# A minibinder against a Bacillales IDEAL domain

The binder covered a largely helical surface of an IDEAL domain-containing protein from Bacillales, where two helices and their connecting loop presented hydrophobic side chains bordered by charged and polar ones. All structures and outcomes here were predicted computationally, and none was tested experimentally.

Target sequence: MNLSKQKVKYICEVNKDLGIEEYYKQVYLSDLQMWGVKRKITKKTFLKKEKEGHPVKYYKAEIDFNEIKGTLADIYSLIDLSLQTRDKEWFTSLIRRKNLILTVLYGN

Starting binder sequence: SLSLLELIWKALKEFAKTATDKEKKEIKKLLKIVKKLKKSGITSPRAQIVEQVKEVELGDNVSSLLFDTFIEHEDQ

The two are predicted to dock like this:
């Protein structure tokens, strides 16, 4: 009897408004009667496991406001750095990310 | 040679002639910032503009224009 066949679930966390799409594998730790830490996987792997009939879960990604506030401060520093390095594509991408974060924080 | 604030003002005014309605609103906000900074006599206008940009939602075209203008000034 193969009692080592582990309980696993595959997780998709998505928020289209935030541009978040991430995929995870989670293993049930029967000795502890709890789910283990989520481990990142590729979209390709997630879809393959879903097609194979493995249990999957879809969640809306939640906002971590403390992390977002720290991220915003980092973005402002990086905007200046992108000017110093003359990296136009980096500068415009940072502005787009700033716009998104401000929308999340202040409801624009 | 023109100051950074003068270059930004000129670039924004010229771009506004062909800008979309959304971009014109962005430009209007930026022109207010430039005017305020010019009136205040700030000695570090680049740093202050970067600071003030955090309060304005800018589309790709206006942010690209702003970038190009910063580089143009630096190359003078």
């Amino acid at each position: 009897m193969n009692l080592s066949k582990q309980k696993v679930k595959y997780i998709c966390e998505v928020n289209k408004d935030l541009g978040i799409e991430e995929y995870y594998k989670q293993v049930y730790l029967s000795d502890l009667q709890m789910w283990g830490v989520k481990r990142k996987i590729t979209k390709k792997t997630f879809l393959k496991k879903e097609k194979e009939g493995h249990p999957v879960k879809y969640y809306k990604a939640e906002i971590d406001f403390n992390e977002i506030k720290g991220t915003l401060a980092d973005i402002y520093s990086l905007i200046d750095l992108s000017l110093q390095t003359r990296d136009k594509e980096w500068f415009t991408s940072l502005i787009r990310r700033k716009n998104l974060i401000l929308t999340v924080l202040y409801g624009n | 040679s023109l100051s950074l604030l003068e270059l930004i003002w000129k670039a924004l005014k010229e771009f506004a002639k062909t800008a979309t309605d959304k971009e014109k609103k962005e430009i209007k906000k930026l022109l207010k910032i430039v005017k305020k900074l010019k009136k205040s006599g700030i000695t570090s206008p680049r740093a202050q503009i970067v600071e003030q940009v955090k309060e304005v939602e800018l589309g790709d075209n206006v942010s690209s224009l702003l970038f190009d203008t910063f580089i143009e000034h630096e190359d003078q």

The binder's third helix lay against target Tyr76, Ile79, Asp80 and Leu83, the following loop ran along Lys98 and Asn99, and the fourth helix reached from Arg96 to Arg86. Below, residues numbered 76 or higher are the target's, and the rest are the binder's. Each mutant was made from, and compared with, the working design, the best one up to that point.

## The fourth helix and the preceding loop

The first mutant changed leucine 7 to methionine, serine 63 to alanine and glutamate 74 to glutamine. Leu7 had no lasting target contact, Ser63 rested on target Ile95, and Glu74 grazed Arg86. Predicted binding was essentially unchanged, and the starting design stayed. Ala63 still met Ile95, suggesting that the hydroxyl was dispensable.

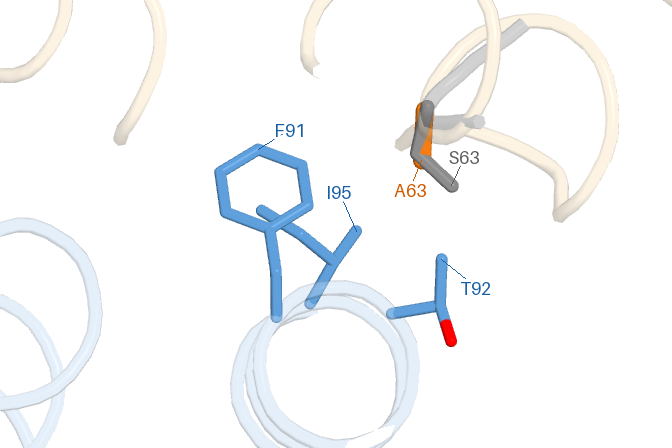
Serine 63 to alanine, with the old side chain gray, the new one orange, and target Phe91, Thr92 and Ile95 blue. Dashes in these pictures mark polar contacts in a single prediction; only those that persist from model to model count as bonds in the text.

Next came leucine 58 to serine, aspartate 60 to leucine and phenylalanine 67 to methionine. The Leu58 backbone hydrogen-bonded to target Asn99, Asp60 formed a salt bridge with Arg96, and Phe67 nestled among Leu83, Arg86, Asp87, Lys88 and Phe91. The mutant was predicted to bind far worse. It could not be placed reliably, perhaps because it had lost both an aromatic anchor and a charge pair.

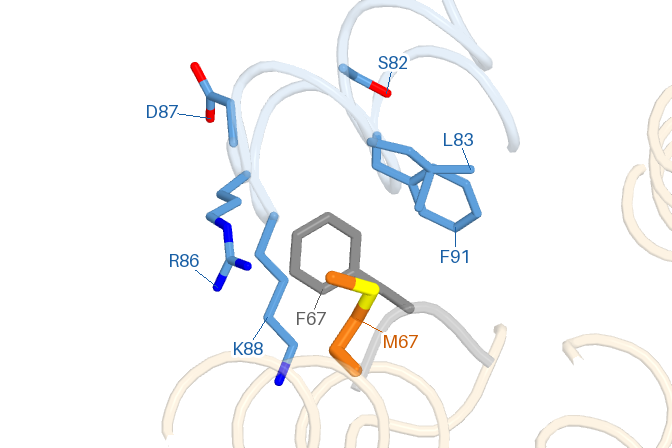
Phenylalanine 67 to methionine, overlaid on the earlier pose beside target Leu83, Arg86 and Phe91.

Valine 56 to isoleucine, aspartate 60 to proline and phenylalanine 67 to histidine altered the same salt bridge and ring, plus a residue whose backbone bonded to target Lys98. The modelled interface deteriorated severely, leaving no dependable binding geometry. Histidine may have been too polar for the site, and proline could not pair with Arg96.

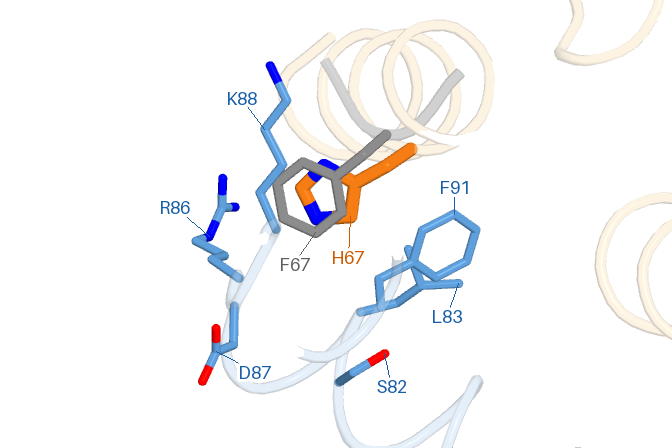
Phenylalanine 67 to histidine near target Leu83, Lys88 and Phe91.

## The junction of the third helix and loop

Another mutant combined lysine 54 to serine, glutamate 57 to serine and glutamate 74 to aspartate. Lys54 lay against target Tyr76 with a backbone hydrogen bond, Glu57 leaned on Asn99, and Glu74 brushed Arg86. This was a far better predicted binder and became the working design. Ser54 touched Tyr76 and Lys98, making a backbone hydrogen bond to the latter, while Ser57 hydrogen-bonded to Asn99. Asp74 still only brushed Arg86. A neutral residue beside Asn99 may have let the loop settle, although no substitution was isolated.

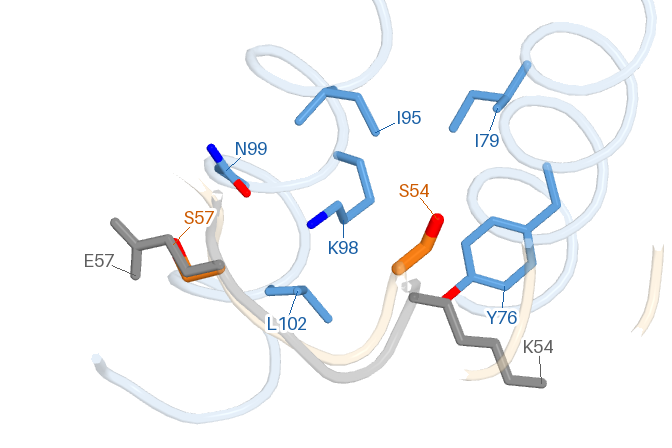
Lysine 54 to serine and glutamate 57 to serine, with target Tyr76, Lys98 and Asn99.

Serine 54 to lysine and serine 57 to glutamate then reversed those changes beside target Tyr76, Lys98 and Asn99, accompanied by lysine 38 to glutamate outside the interface. Together they were expected to reduce affinity sharply. The serines' hydrogen bonds disappeared, and binder Glu51 lost contact with Tyr76, suggesting a loosened junction.

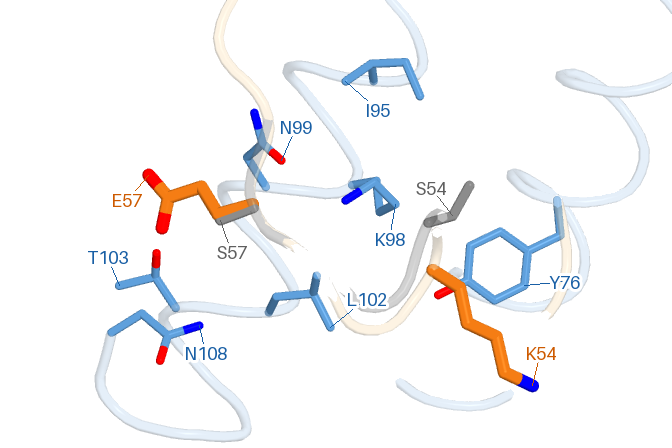
Serine 54 to lysine and serine 57 to glutamate near target Tyr76, Asn99 and Leu102.

The same two reversions were also combined with serine 63 to alanine, opposite target Ile95. Again the mutant was predicted to bind far worse, and the same contacts vanished. Both mutants retained Asp74, so the earlier gain probably depended on position 54, 57 or both.

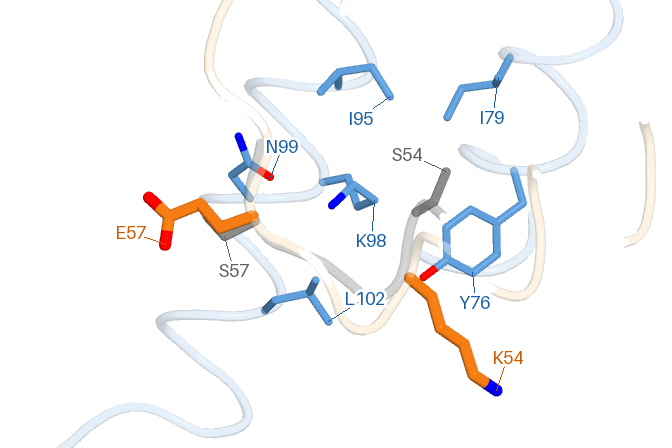
Serine 54 to lysine and serine 57 to glutamate, with target Tyr76, Ile79, Lys98 and Asn99.

## The Leu83 patch and its borders

Leucine 2 to methionine, serine 63 to alanine and phenylalanine 70 to tyrosine followed. Leu2 had no regular partner, Ser63 touched target Ile95, and Phe70 covered Leu83. The modelled interface improved, and all three substitutions were carried forward. Ala63 and Tyr70 kept those partners, but the third helix's contacts shifted. Arg46 gained packing against Asp80 and Gln84, and Ile49 reached Leu83, while Val50 left Ile79, Glu51 left Tyr76, and Ser54 lost its bond to Lys98. The benefit may have come from this repacking, which could not be assigned to one substitution.

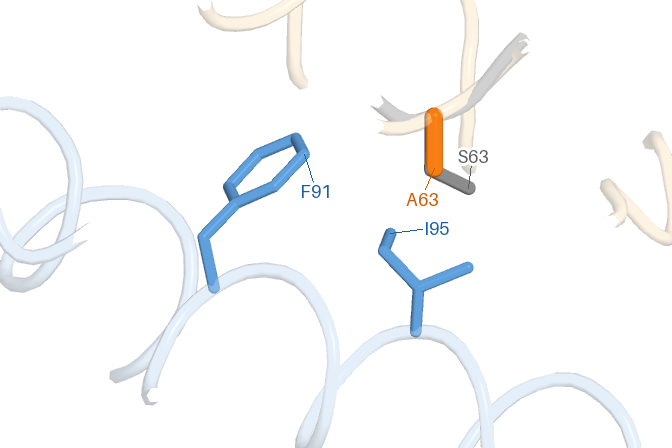
Serine 63 to alanine beside target Phe91 and Ile95.

The next mutant carried aspartate 68 to glutamine, tyrosine 70 to histidine and aspartate 74 to proline. Asp68 paired with target Lys88, Tyr70 lay on Leu83, and Asp74 by now paired with Arg86. It was a much poorer predicted binder. His70 still reached Leu83, but both salt bridges were gone, and proline may also have distorted the helix.

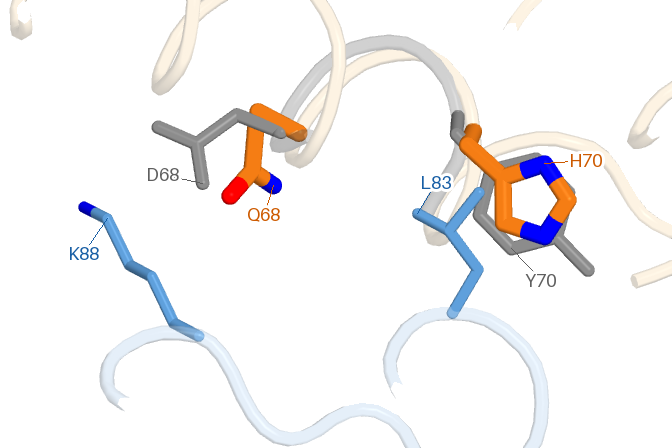
Tyrosine 70 to histidine and aspartate 68 to glutamine, with target Leu83 and Lys88.

Serine 54 to histidine, tyrosine 70 to valine and aspartate 75 to tyrosine replaced residues that met target Tyr76, Leu83 and Arg86, respectively. The combination was expected to hurt badly. His54 and Val70 kept their partners, but Tyr75 could not preserve the salt bridge to Arg86. Binder Arg46 also left Leu83 and Val53 left Ile79, so the damage apparently involved both helices.

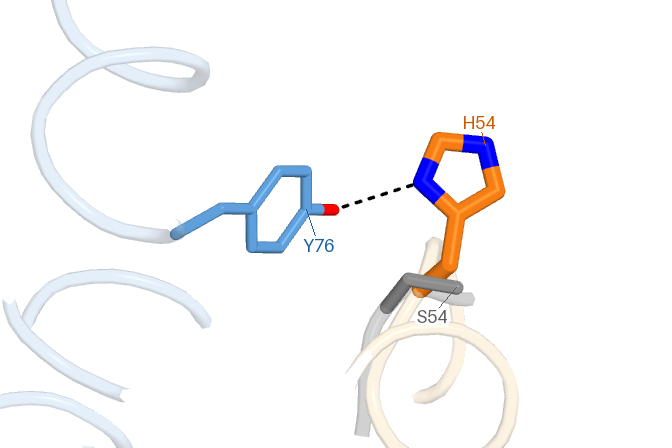
Serine 54 to histidine against target Tyr76.

Leucine 7 to lysine and lysine 29 to glutamate, both outside the interface, accompanied valine 53 to isoleucine. Val53 sat against target Ile79 and Ile95, with a backbone hydrogen bond to Lys98. Expected affinity hardly moved, and the working design was retained. Ile53 preserved those contacts and added Tyr76, suggesting room for an extra methyl group but little reward.

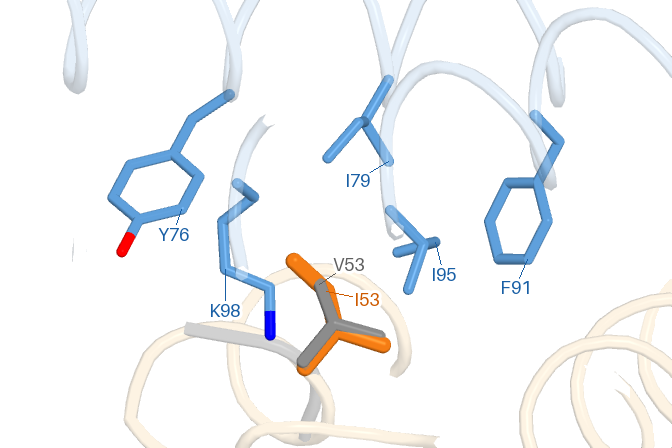
Valine 53 to isoleucine among target Tyr76, Ile79, Ile95 and Lys98.

## The Phe91 site and the charged rim

Glutamate 55 to proline came with phenylalanine 67 to tryptophan and aspartate 75 to glutamate. Glu55 had no persistent contact, Phe67 occupied the site beside target Phe91, and Asp75 paired with Arg86. This mutant was predicted to bind worse. Trp67 kept the ring's neighbours, but Glu75 only grazed Arg86 and Pro55 skimmed Leu102. Binder Ile49 left Leu83, and Arg46 approached target Arg86, where like charges may have repelled.

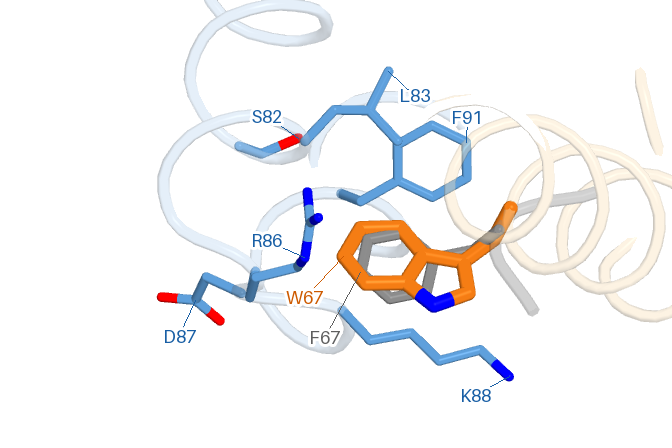
Phenylalanine 67 to tryptophan among target Leu83, Arg86, Lys88 and Phe91.

Serine 54 to aspartate, aspartate 60 to alanine and aspartate 75 to asparagine changed a contact with target Tyr76 and the salt bridges to Arg96 and Arg86. The modelled interface deteriorated. Asp54 hydrogen-bonded to Tyr76 and Asn75 to Arg86, but Ala60 found no partner and Ser57 left Asn99. The hydrogen bonds apparently did not compensate for the lost charge pairs.

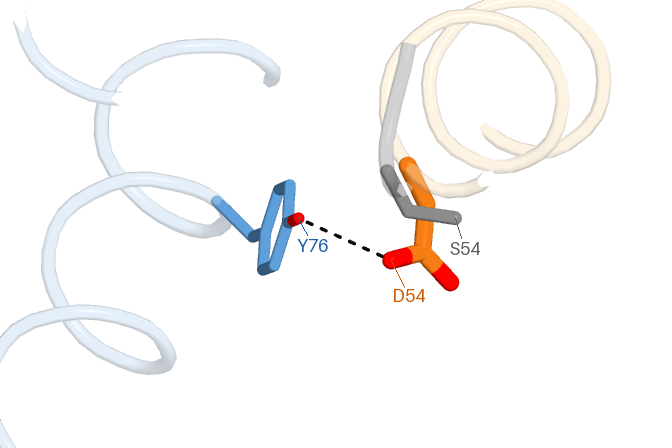
Serine 54 to aspartate beside target Tyr76.

Alanine 63 to glycine, phenylalanine 67 to valine and aspartate 74 to histidine affected the contacts with target Ile95, the Phe91 site and Arg86. Predicted binding fell steeply, and no trustworthy arrangement emerged. Glycine and valine both remove packing surface and are poorer helix formers, which plausibly undermined the fourth helix.

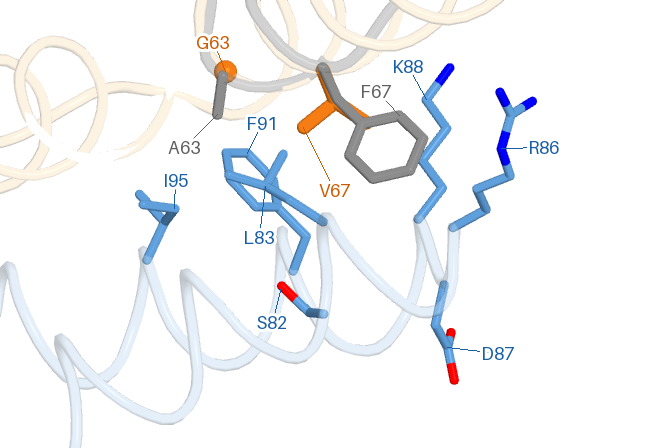
Phenylalanine 67 to valine and alanine 63 to glycine, superimposed on the earlier pose near target Leu83, Phe91 and Ile95.

Another mutant took isoleucine 49 to methionine, alanine 63 to glutamine and serine 64 to alanine. Ile49 touched target Leu83 and Phe91, Ala63 met Ile95, and Ser64 hydrogen-bonded to Lys88. The result was a far poorer predicted binder, with its placement uncertain even though Phe67 remained. Glutamine may have crowded Ile95, but altered packing at 49 or the missing hydroxyl could also have contributed.

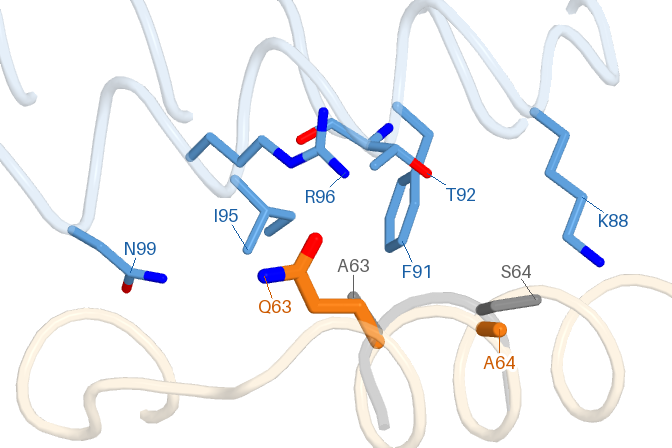
Alanine 63 to glutamine and serine 64 to alanine, with target Lys88, Phe91 and Ile95.

Valine 53 to histidine, alanine 63 to tryptophan and phenylalanine 67 to aspartate replaced side chains covering target Ile79, Ile95 and Phe91. These substitutions were expected to reduce affinity greatly. No reliable complex was obtained, probably because polarity, bulk and charge had entered a closely fitted hydrophobic surface together.

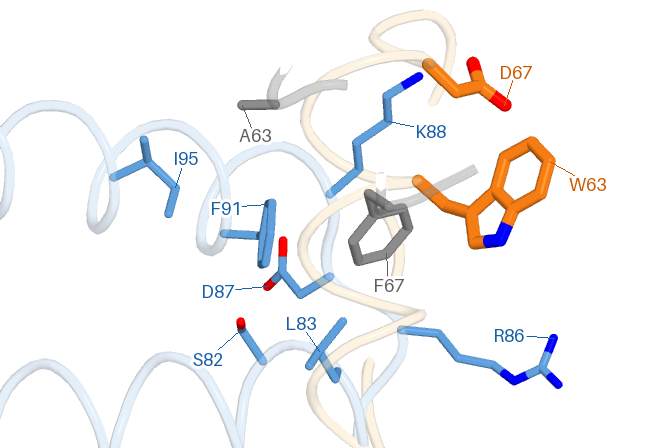
Phenylalanine 67 to aspartate and alanine 63 to tryptophan, overlaid on the earlier pose with target Leu83, Phe91 and Ile95.

## The Asn99 edge and the third helix

Serine 54 to lysine, serine 57 to glutamine and aspartate 74 to glutamine changed the partners of target Tyr76, Asn99 and Arg86. The mutant was predicted to bind about equally well and was not adopted. Lys54 lay on Tyr76, Gln57 reached Asn99, Leu102 and Asn108, and Gln74 merely brushed Arg86. Lysine was thus tolerable here, which pointed to Glu57 as the likelier liability in the earlier reversions, although Gln57's added contacts could have masked other losses.

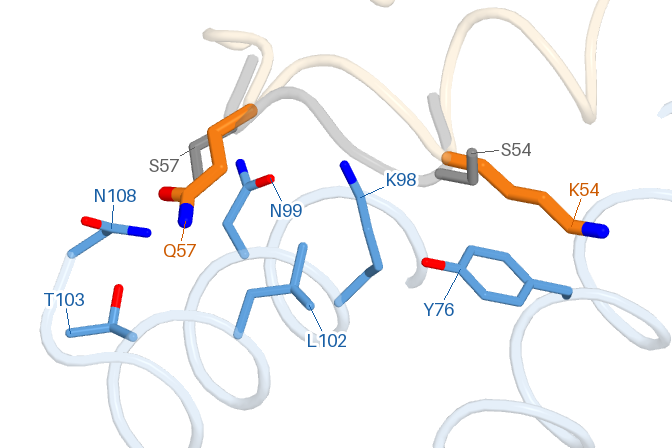
Serine 57 to glutamine and serine 54 to lysine near target Tyr76, Asn99, Leu102 and Asn108.

Arginine 46 to leucine was combined with isoleucine 49 to tyrosine and phenylalanine 67 to tyrosine. Arg46 paired with target Asp80 and lay across Leu83 and Gln84, while Ile49 and Phe67 both touched Leu83 and Phe91. The modelled interface deteriorated markedly. Tyr67 kept its site and added a hydrogen bond to the Arg86 backbone, but Leu46 lost the salt bridge, Tyr49 disengaged, and Val53 left Ile79 and Ile95. Loosening of the third helix seemed the likeliest cause.

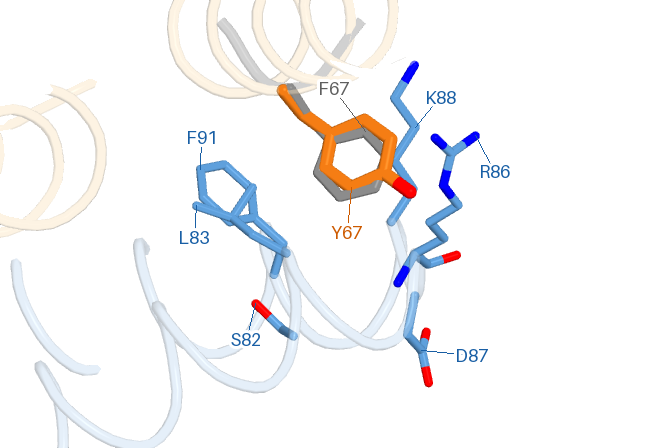
Phenylalanine 67 to tyrosine beside target Leu83, Arg86 and Phe91.

## The whole interface

The best design was the seventh mutant, a far better predicted binder than the start. It carried leucine 2 to methionine, lysine 54 to serine, glutamate 57 to serine, serine 63 to alanine, phenylalanine 70 to tyrosine and glutamate 74 to aspartate.

Final binder sequence: SMSLLELIWKALKEFAKTATDKEKKEIKKLLKIVKKLKKSGITSPRAQIVEQVSEVSLGDNVASLLFDTYIEHDDQ

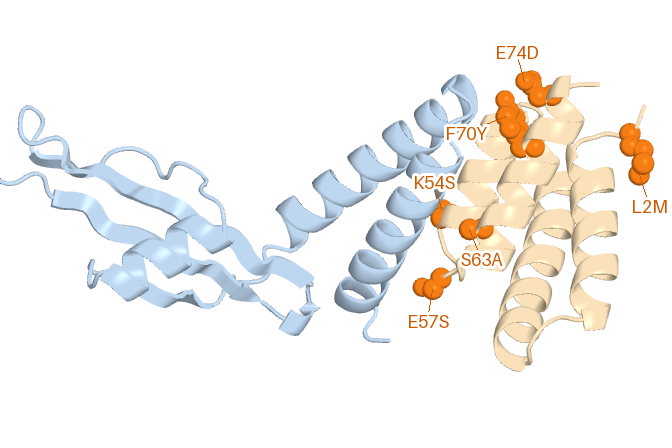
The final complex, with the target pale blue, the binder pale orange and the substituted side chains as orange spheres.

The predictions favored a hydrophobic centre, with binder Phe67 beside target Phe91, Ile49 and Tyr70 on Leu83, valine or isoleucine at 53 against Ile79 and Ile95, and a small alanine or serine at 63. Around it they favored complementary charges: binder Arg46 against Asp80, and aspartates 60, 68 and 75 against Arg96, Lys88 and Arg86. The charge at 74 appeared more negotiable. The loop fared best with backbone hydrogen bonds to target Lys98 and Asn99 and a neutral polar residue at 57.

The predictions argued against replacing Phe67, putting glutamate at 57 or bulk at 63, introducing proline into the fourth helix, and stripping away the surrounding salt bridges. Because substitutions always came in groups, each of these preferences remained an inference.